Mutating a minibinder against a response regulator receiver

The target is a response regulator receiver.

Target sequence: MESNEGVKKIILVVDDEPSILKLLNFILSSTYTLVIKTSGIEAIAWLEEGNDPDLIISDLMMPYFDGSTLIKNLKISGFYRNTPVILLSGADDLEDKVKEMPFKIDRFVEKPFNPTILKSHITQLLS

Starting binder sequence: SKEEEIERLRKKIIAFFRIILRIRRALKSGKASKARRKRLIKELKEARKAFQKTLKELKELEAQ

A model of the two together, with the target as the first chain:
């Protein structure tokens, strides 16, 4: 039986917090290929090389170039408009930040997050 | 200052990235004439070179 075991979906993870990256790698890397970038600039460099992730997980709040700014630039261009995005955030600003975005975010996930719920969101967005 | 130059380079990288994505979208849409498509491919190549040059400059400056 031919299987897709050697072709995992690619998730671009953009977060500068080591503990979050370690957790995401632990819960997701057996199922997905993770590309981890610690800044928005590194993320766009990877994307510019012609790489196309199946899903993007980005921290909302990062030094200098936050996740909302990264995703805004991706979605306004239209090229990554259909690429699913999960934004991770601390609680308090999320609703206001979402209202200010000129684009739709597929999922918002509050930190600290439930690993099972995050996996479910990823499965749903990739289905 | 060094910090001001880093910020300038970061903004420039983002600007080139937006240009590149706009061109890639135009090429992917299939709406461009054959002649315009050829022009867009050349512009894409030039924009990518500028992006990579700027990124290299940023990385070198940040390493100081």

Nothing here is measured in an assay: all structures and effects on binding are a model's predictions.

Round 1. The mutation R to F at position 10, in binder helix 1, makes the design less likely to bind, by the model. R10 lies against target I41 and Y64, whereas the mutant cannot be placed reliably on the target. A rigid ring may fit there less well than a flexible, charged chain. The starting design remains the parent sequence.

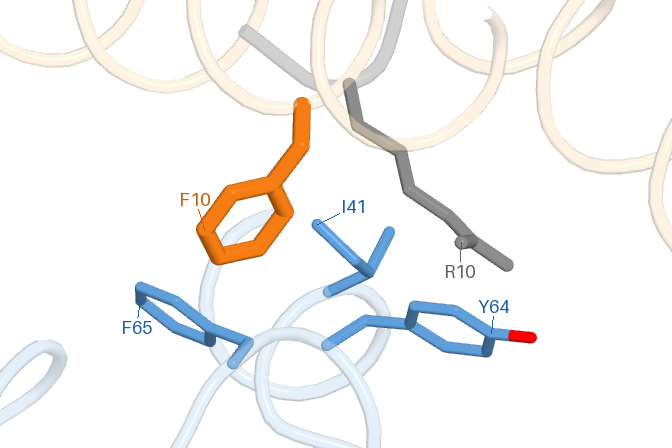
R to F at position 10 near target I41, Y64 and F65, with the old side chain gray, the new one orange and target residues blue. Each close-up shows one of several predicted models, with close polar atoms joined by dashes; the discussion ignores those that don't recur across predictions.

Round 2. With F to A at position 51, in helix 2, predicted binding is less likely. F51 covers target I44, A45 and E48, and the alanine variant finds no dependable binding position. A methyl group is probably too small to cover this patch. The parent sequence stays.

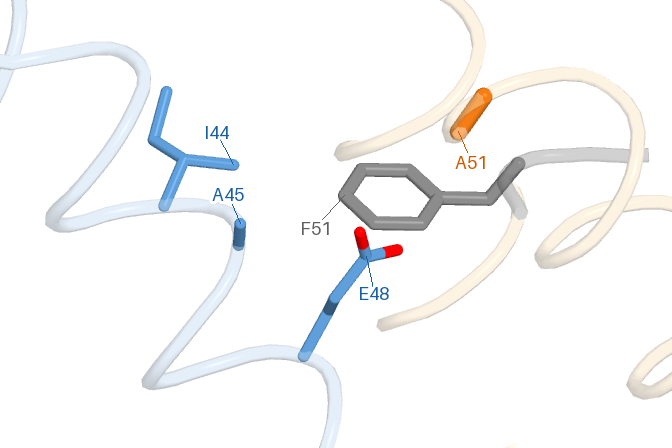
F to A at position 51, with target I44, A45 and E48.

Round 3. The model rates L to K at position 21, in helix 1, as less likely to bind. L21 nestles against target S77, F79 and Y80; with lysine, the binder's placement is uncertain. Burying a charge beside these aromatic rings is plausibly costly. The mutation is dropped.

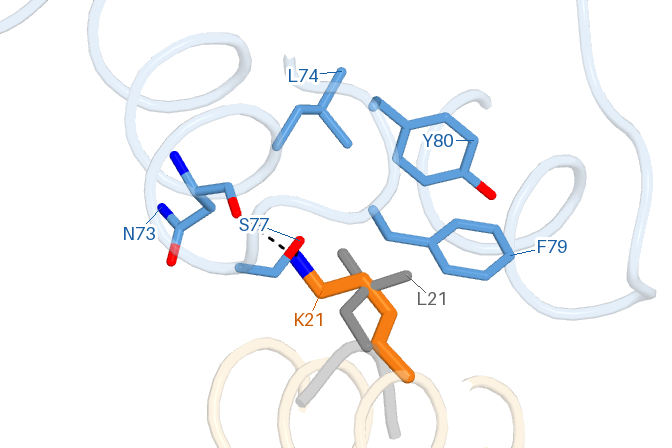
L to K at position 21, with target S77, F79 and Y80.

Round 4. Changing R to V at position 24, in helix 1, lowers the modelled chance of binding. R24 forms a salt bridge with target D52, hydrogen-bonds to Y80 and leans on F79. The mutant yields no trustworthy complex, perhaps because valine lacks arginine's reach and hydrogen-bond donors. R24 stays.

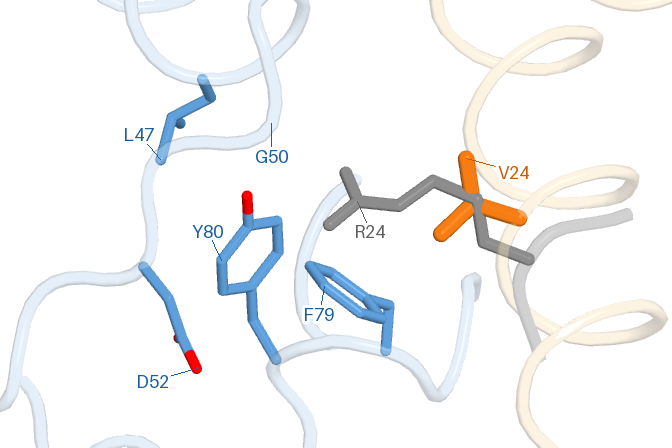
R to V at position 24, with target D52, F79 and Y80.

Round 5. A design with L to R at position 21 is less likely to bind, by the model, and is set aside. Leucine's fit against target S77, F79 and Y80 gives way to an uncertain arrangement. Together with lysine, this suggests that the site prefers a compact, nonpolar side chain to a long, positive one.

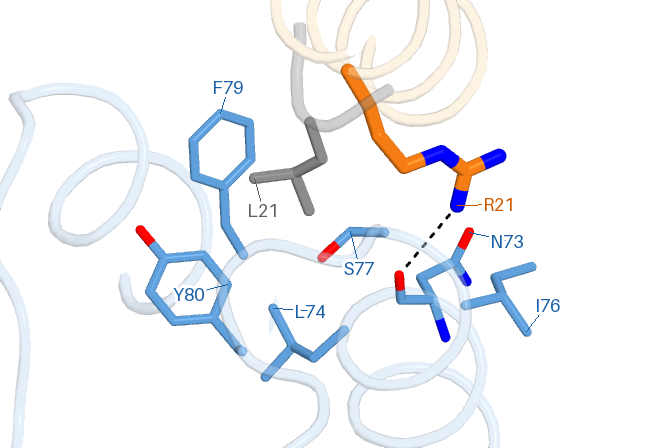
L to R at position 21, with target S77, F79 and Y80.

Round 6. After E to T at position 7, in helix 1, the model finds binding about as likely as before. Neither side chain keeps a stable contact with the target, which probably explains the indifference. The parent sequence is unchanged.

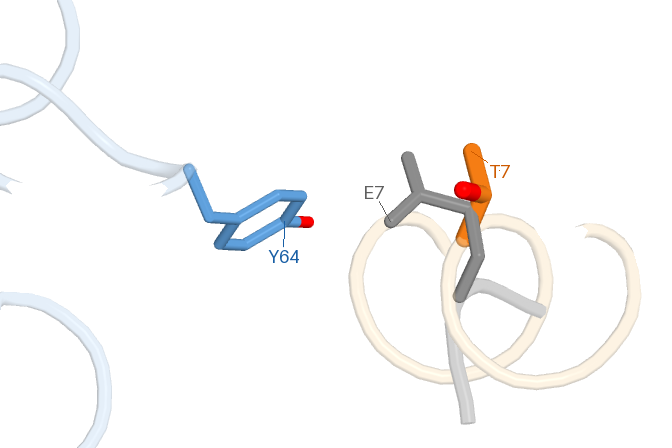
E to T at position 7, with target Y64.

Round 7. The mutation R to E at position 24 leaves the design less likely to bind in the prediction. Arginine engages target D52, F79 and Y80, while the glutamate variant has no well-defined placement. Like valine, glutamate lacks arginine's hydrogen-bond donors, and target D52 may also repel it. It is not kept.

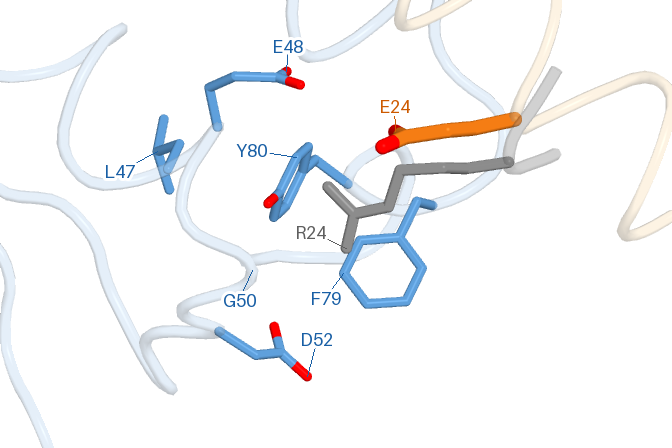
R to E at position 24, with target D52, F79 and Y80.

Round 8. With E to M at position 7, the predicted likelihood of binding is essentially unchanged. Methionine, like glutamate, makes no lasting target contact. Elsewhere, binder R25 gains a hydrogen bond to the backbone of target S77, without evident benefit. E7 stays.

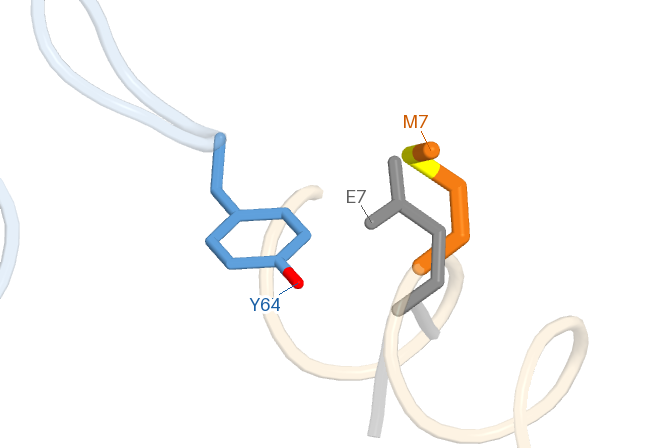
E to M at position 7, with target Y64.

Round 9. Changing R to L at position 25, in helix 1, makes the design far more likely to bind, by the model. R25 touches target G78 but holds its positive charge near target R81. Leucine keeps the G78 contact and adds F79, so the gain plausibly combines relief of repulsion with nonpolar packing. Binder R24 also gains a hydrogen bond to the backbone of target E48, while binder R48 stops packing against that residue. This design becomes the parent sequence.

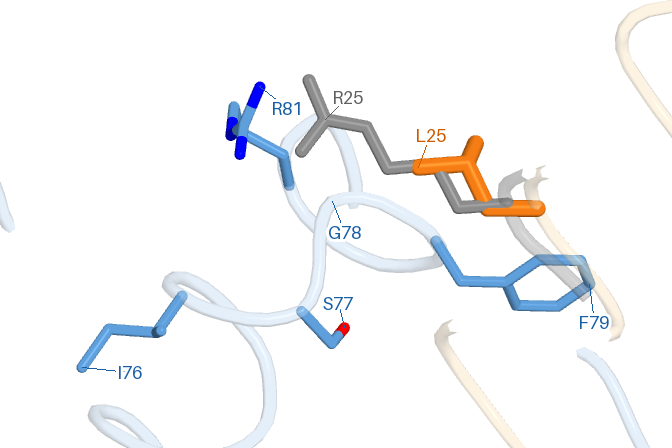
R to L at position 25, with target G78, F79 and R81.

Round 10. The model judges R to Y at position 22, in helix 1, less likely to bind than the new parent sequence. Neither residue touches the target consistently, so the contacts do not explain the drop. R22 is retained.

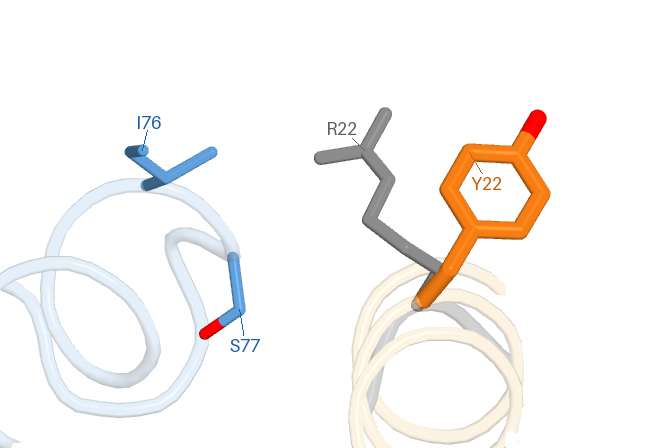
R to Y at position 22, with target I76 and S77.

Round 11. With F to N at position 51, predicted binding is far less likely. Asparagine touches and hydrogen-bonds to target E48 but gives up I44 and A45. Nearby polar contacts rearrange: binder R24 trades the E48 backbone for target D52 and Y80, binder R48 swaps its E48 salt bridge for a backbone hydrogen bond, and binder Q52 loses its hydrogen bond to E48. The new bonds apparently cannot replace the ring's nonpolar cover. F51 stays.

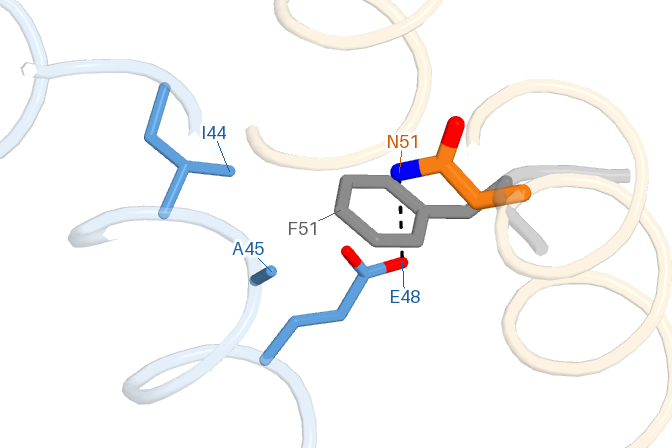
F to N at position 51, with target I44, A45 and E48.

Round 12. A design carrying F to L at position 17, in helix 1, is far less likely to bind, by the model. F17 sits among target I44, L47, E48 and L74, and with leucine no convincing complex emerges. Nonpolar character alone seems insufficient; the ring's size and shape probably matter. The mutation is discarded.

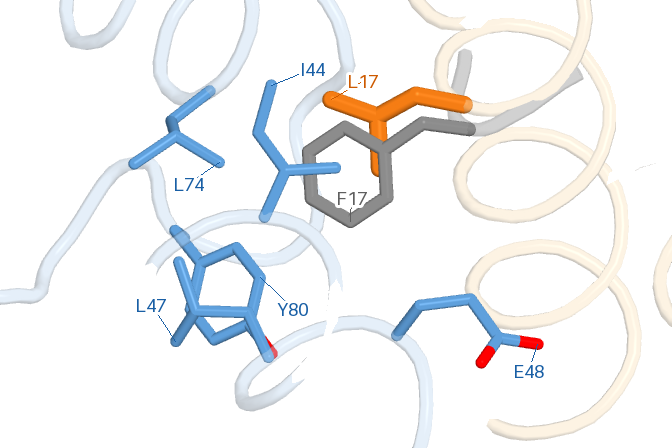
F to L at position 17, with target I44, L47, E48 and L74.

Round 13. The mutation I to L at position 14, in helix 1, leaves the modelled chance of binding about level. Both isomers rest on target F65, and leucine also reaches N73. Either nonpolar shape seems adequate, and the parent sequence keeps I14.

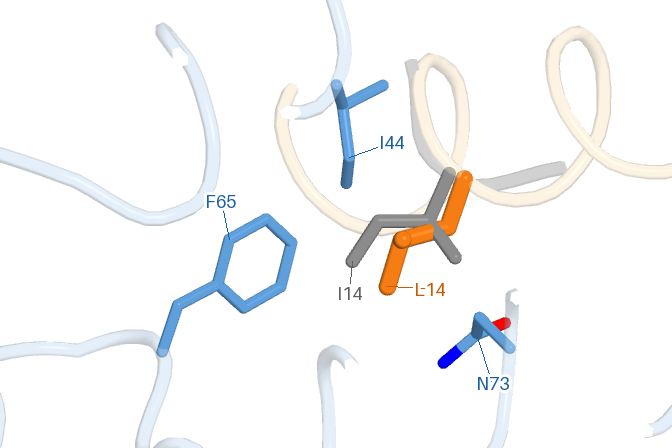
I to L at position 14, with target F65 and N73.

Round 14. After F to R at position 51, the model finds the design far less likely to bind. The ring's seat on target I44, A45 and E48 gives way to no reliable arrangement. Arginine could in principle pair with E48, but, as with alanine and asparagine, losing a broad nonpolar face appears to dominate. The parent sequence stands.

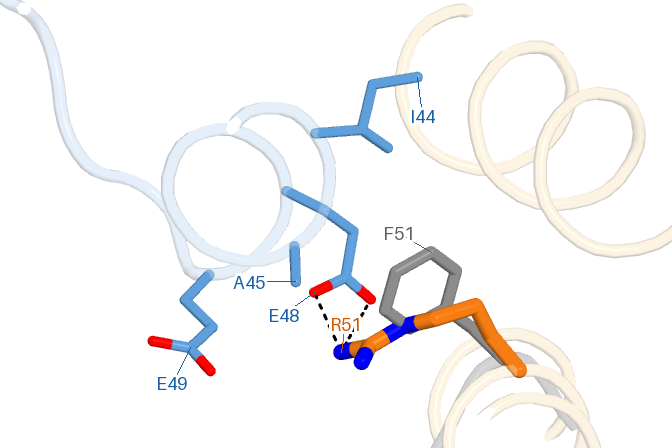
F to R at position 51, with target I44, A45, E48 and E49.

Round 15. With K to R at position 59, in helix 2, the design is more likely to bind, by the model. Lysine has no persistent target contact, whereas arginine forms a salt bridge with target E42. The charge is the same, so arginine's longer reach and broader guanidinium group probably make the difference. R59 joins L25 in the parent sequence.

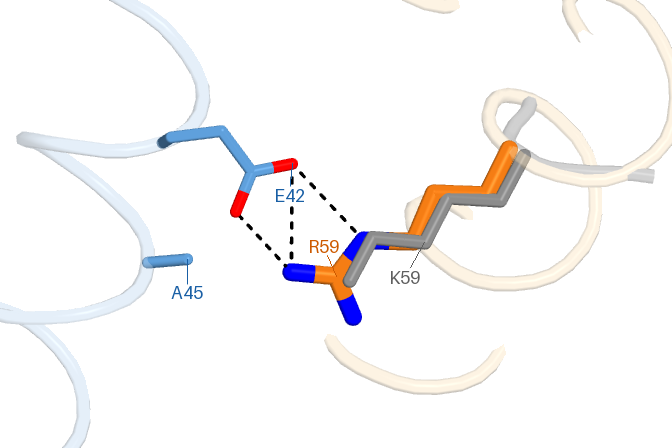
K to R at position 59, with target E42 and A45.

Round 16. The model rates K to R at position 28, in helix 1, about as likely to bind as the parent sequence. K28 only grazes target F79; arginine lies against it and hydrogen-bonds to its backbone. The contacts do not explain why this brings no clear gain. K28 stays.

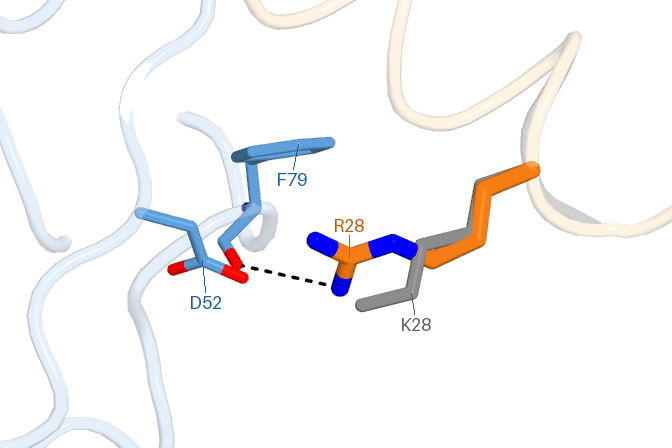
K to R at position 28, with target D52 and F79.

Round 17. Changing R to W at position 24 makes predicted binding far less likely. Tryptophan presses against target E48, G50 and F79 but loses arginine's hydrogen bond to the E48 backbone. Binder R48 gains such a bond, while binder L25 loses contact with target F79. As with valine and glutamate, arginine's long hydrogen-bonding arm is missing, and the bulky ring may also crowd out L25. The mutation is dropped.

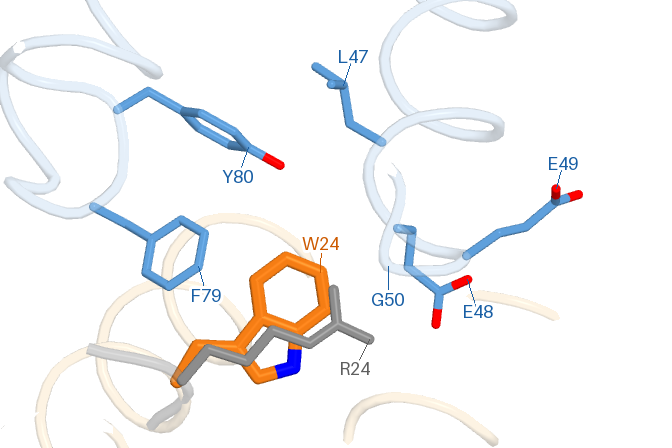
R to W at position 24, with target E48, G50 and F79.

The best design is the parent sequence from round 15, carrying R to L at position 25 and K to R at position 59. By the model, it is far more likely to bind than the starting design, and its interface is predicted with confidence.

Final binder sequence: SKEEEIERLRKKIIAFFRIILRIRLALKSGKASKARRKRLIKELKEARKAFQKTLKELRELEAQ

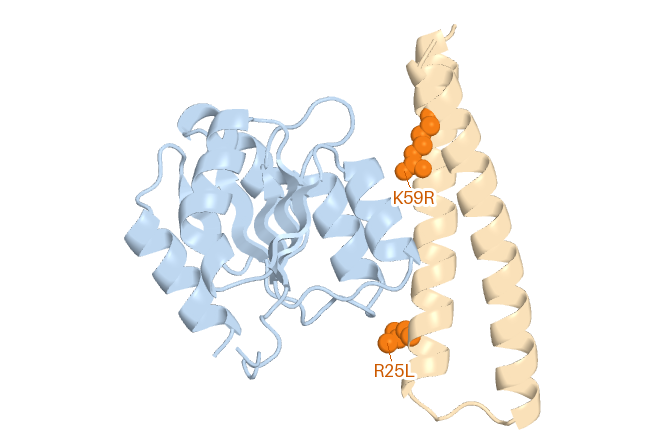
The whole final complex, with the target pale blue, the binder pale orange and side chains that differ from the start as orange spheres.

Against this target, the predictions favor a nonpolar core bordered by well-placed arginines. The core calls for phenylalanine at binder position 17, against target I44, L47, E48 and L74, and at position 51, over I44, A45 and E48. Leucines at positions 21 and 25 suit the target stretch from S77 to Y80, and position 14 accepts isoleucine or leucine against target F65.

Around that core, arginine is favored at position 10, along target I41 and Y64; at position 24, reaching F79 and the E48 backbone; and at position 59, pairing with E42. Binder I13 also contacts target I41, and binder I20, R48 and Q52 contact target E48, though no round tests these positions. Positions 7 and 28 tolerate the substitutions tried.

The predictions argue against positive charge at position 21, or at position 25 beside target R81. They also disfavor shrinking either phenylalanine, making position 51 polar, putting the tested aromatic rings at positions 10 and 22, and replacing R24 with a short, acidic or bulky aromatic side chain.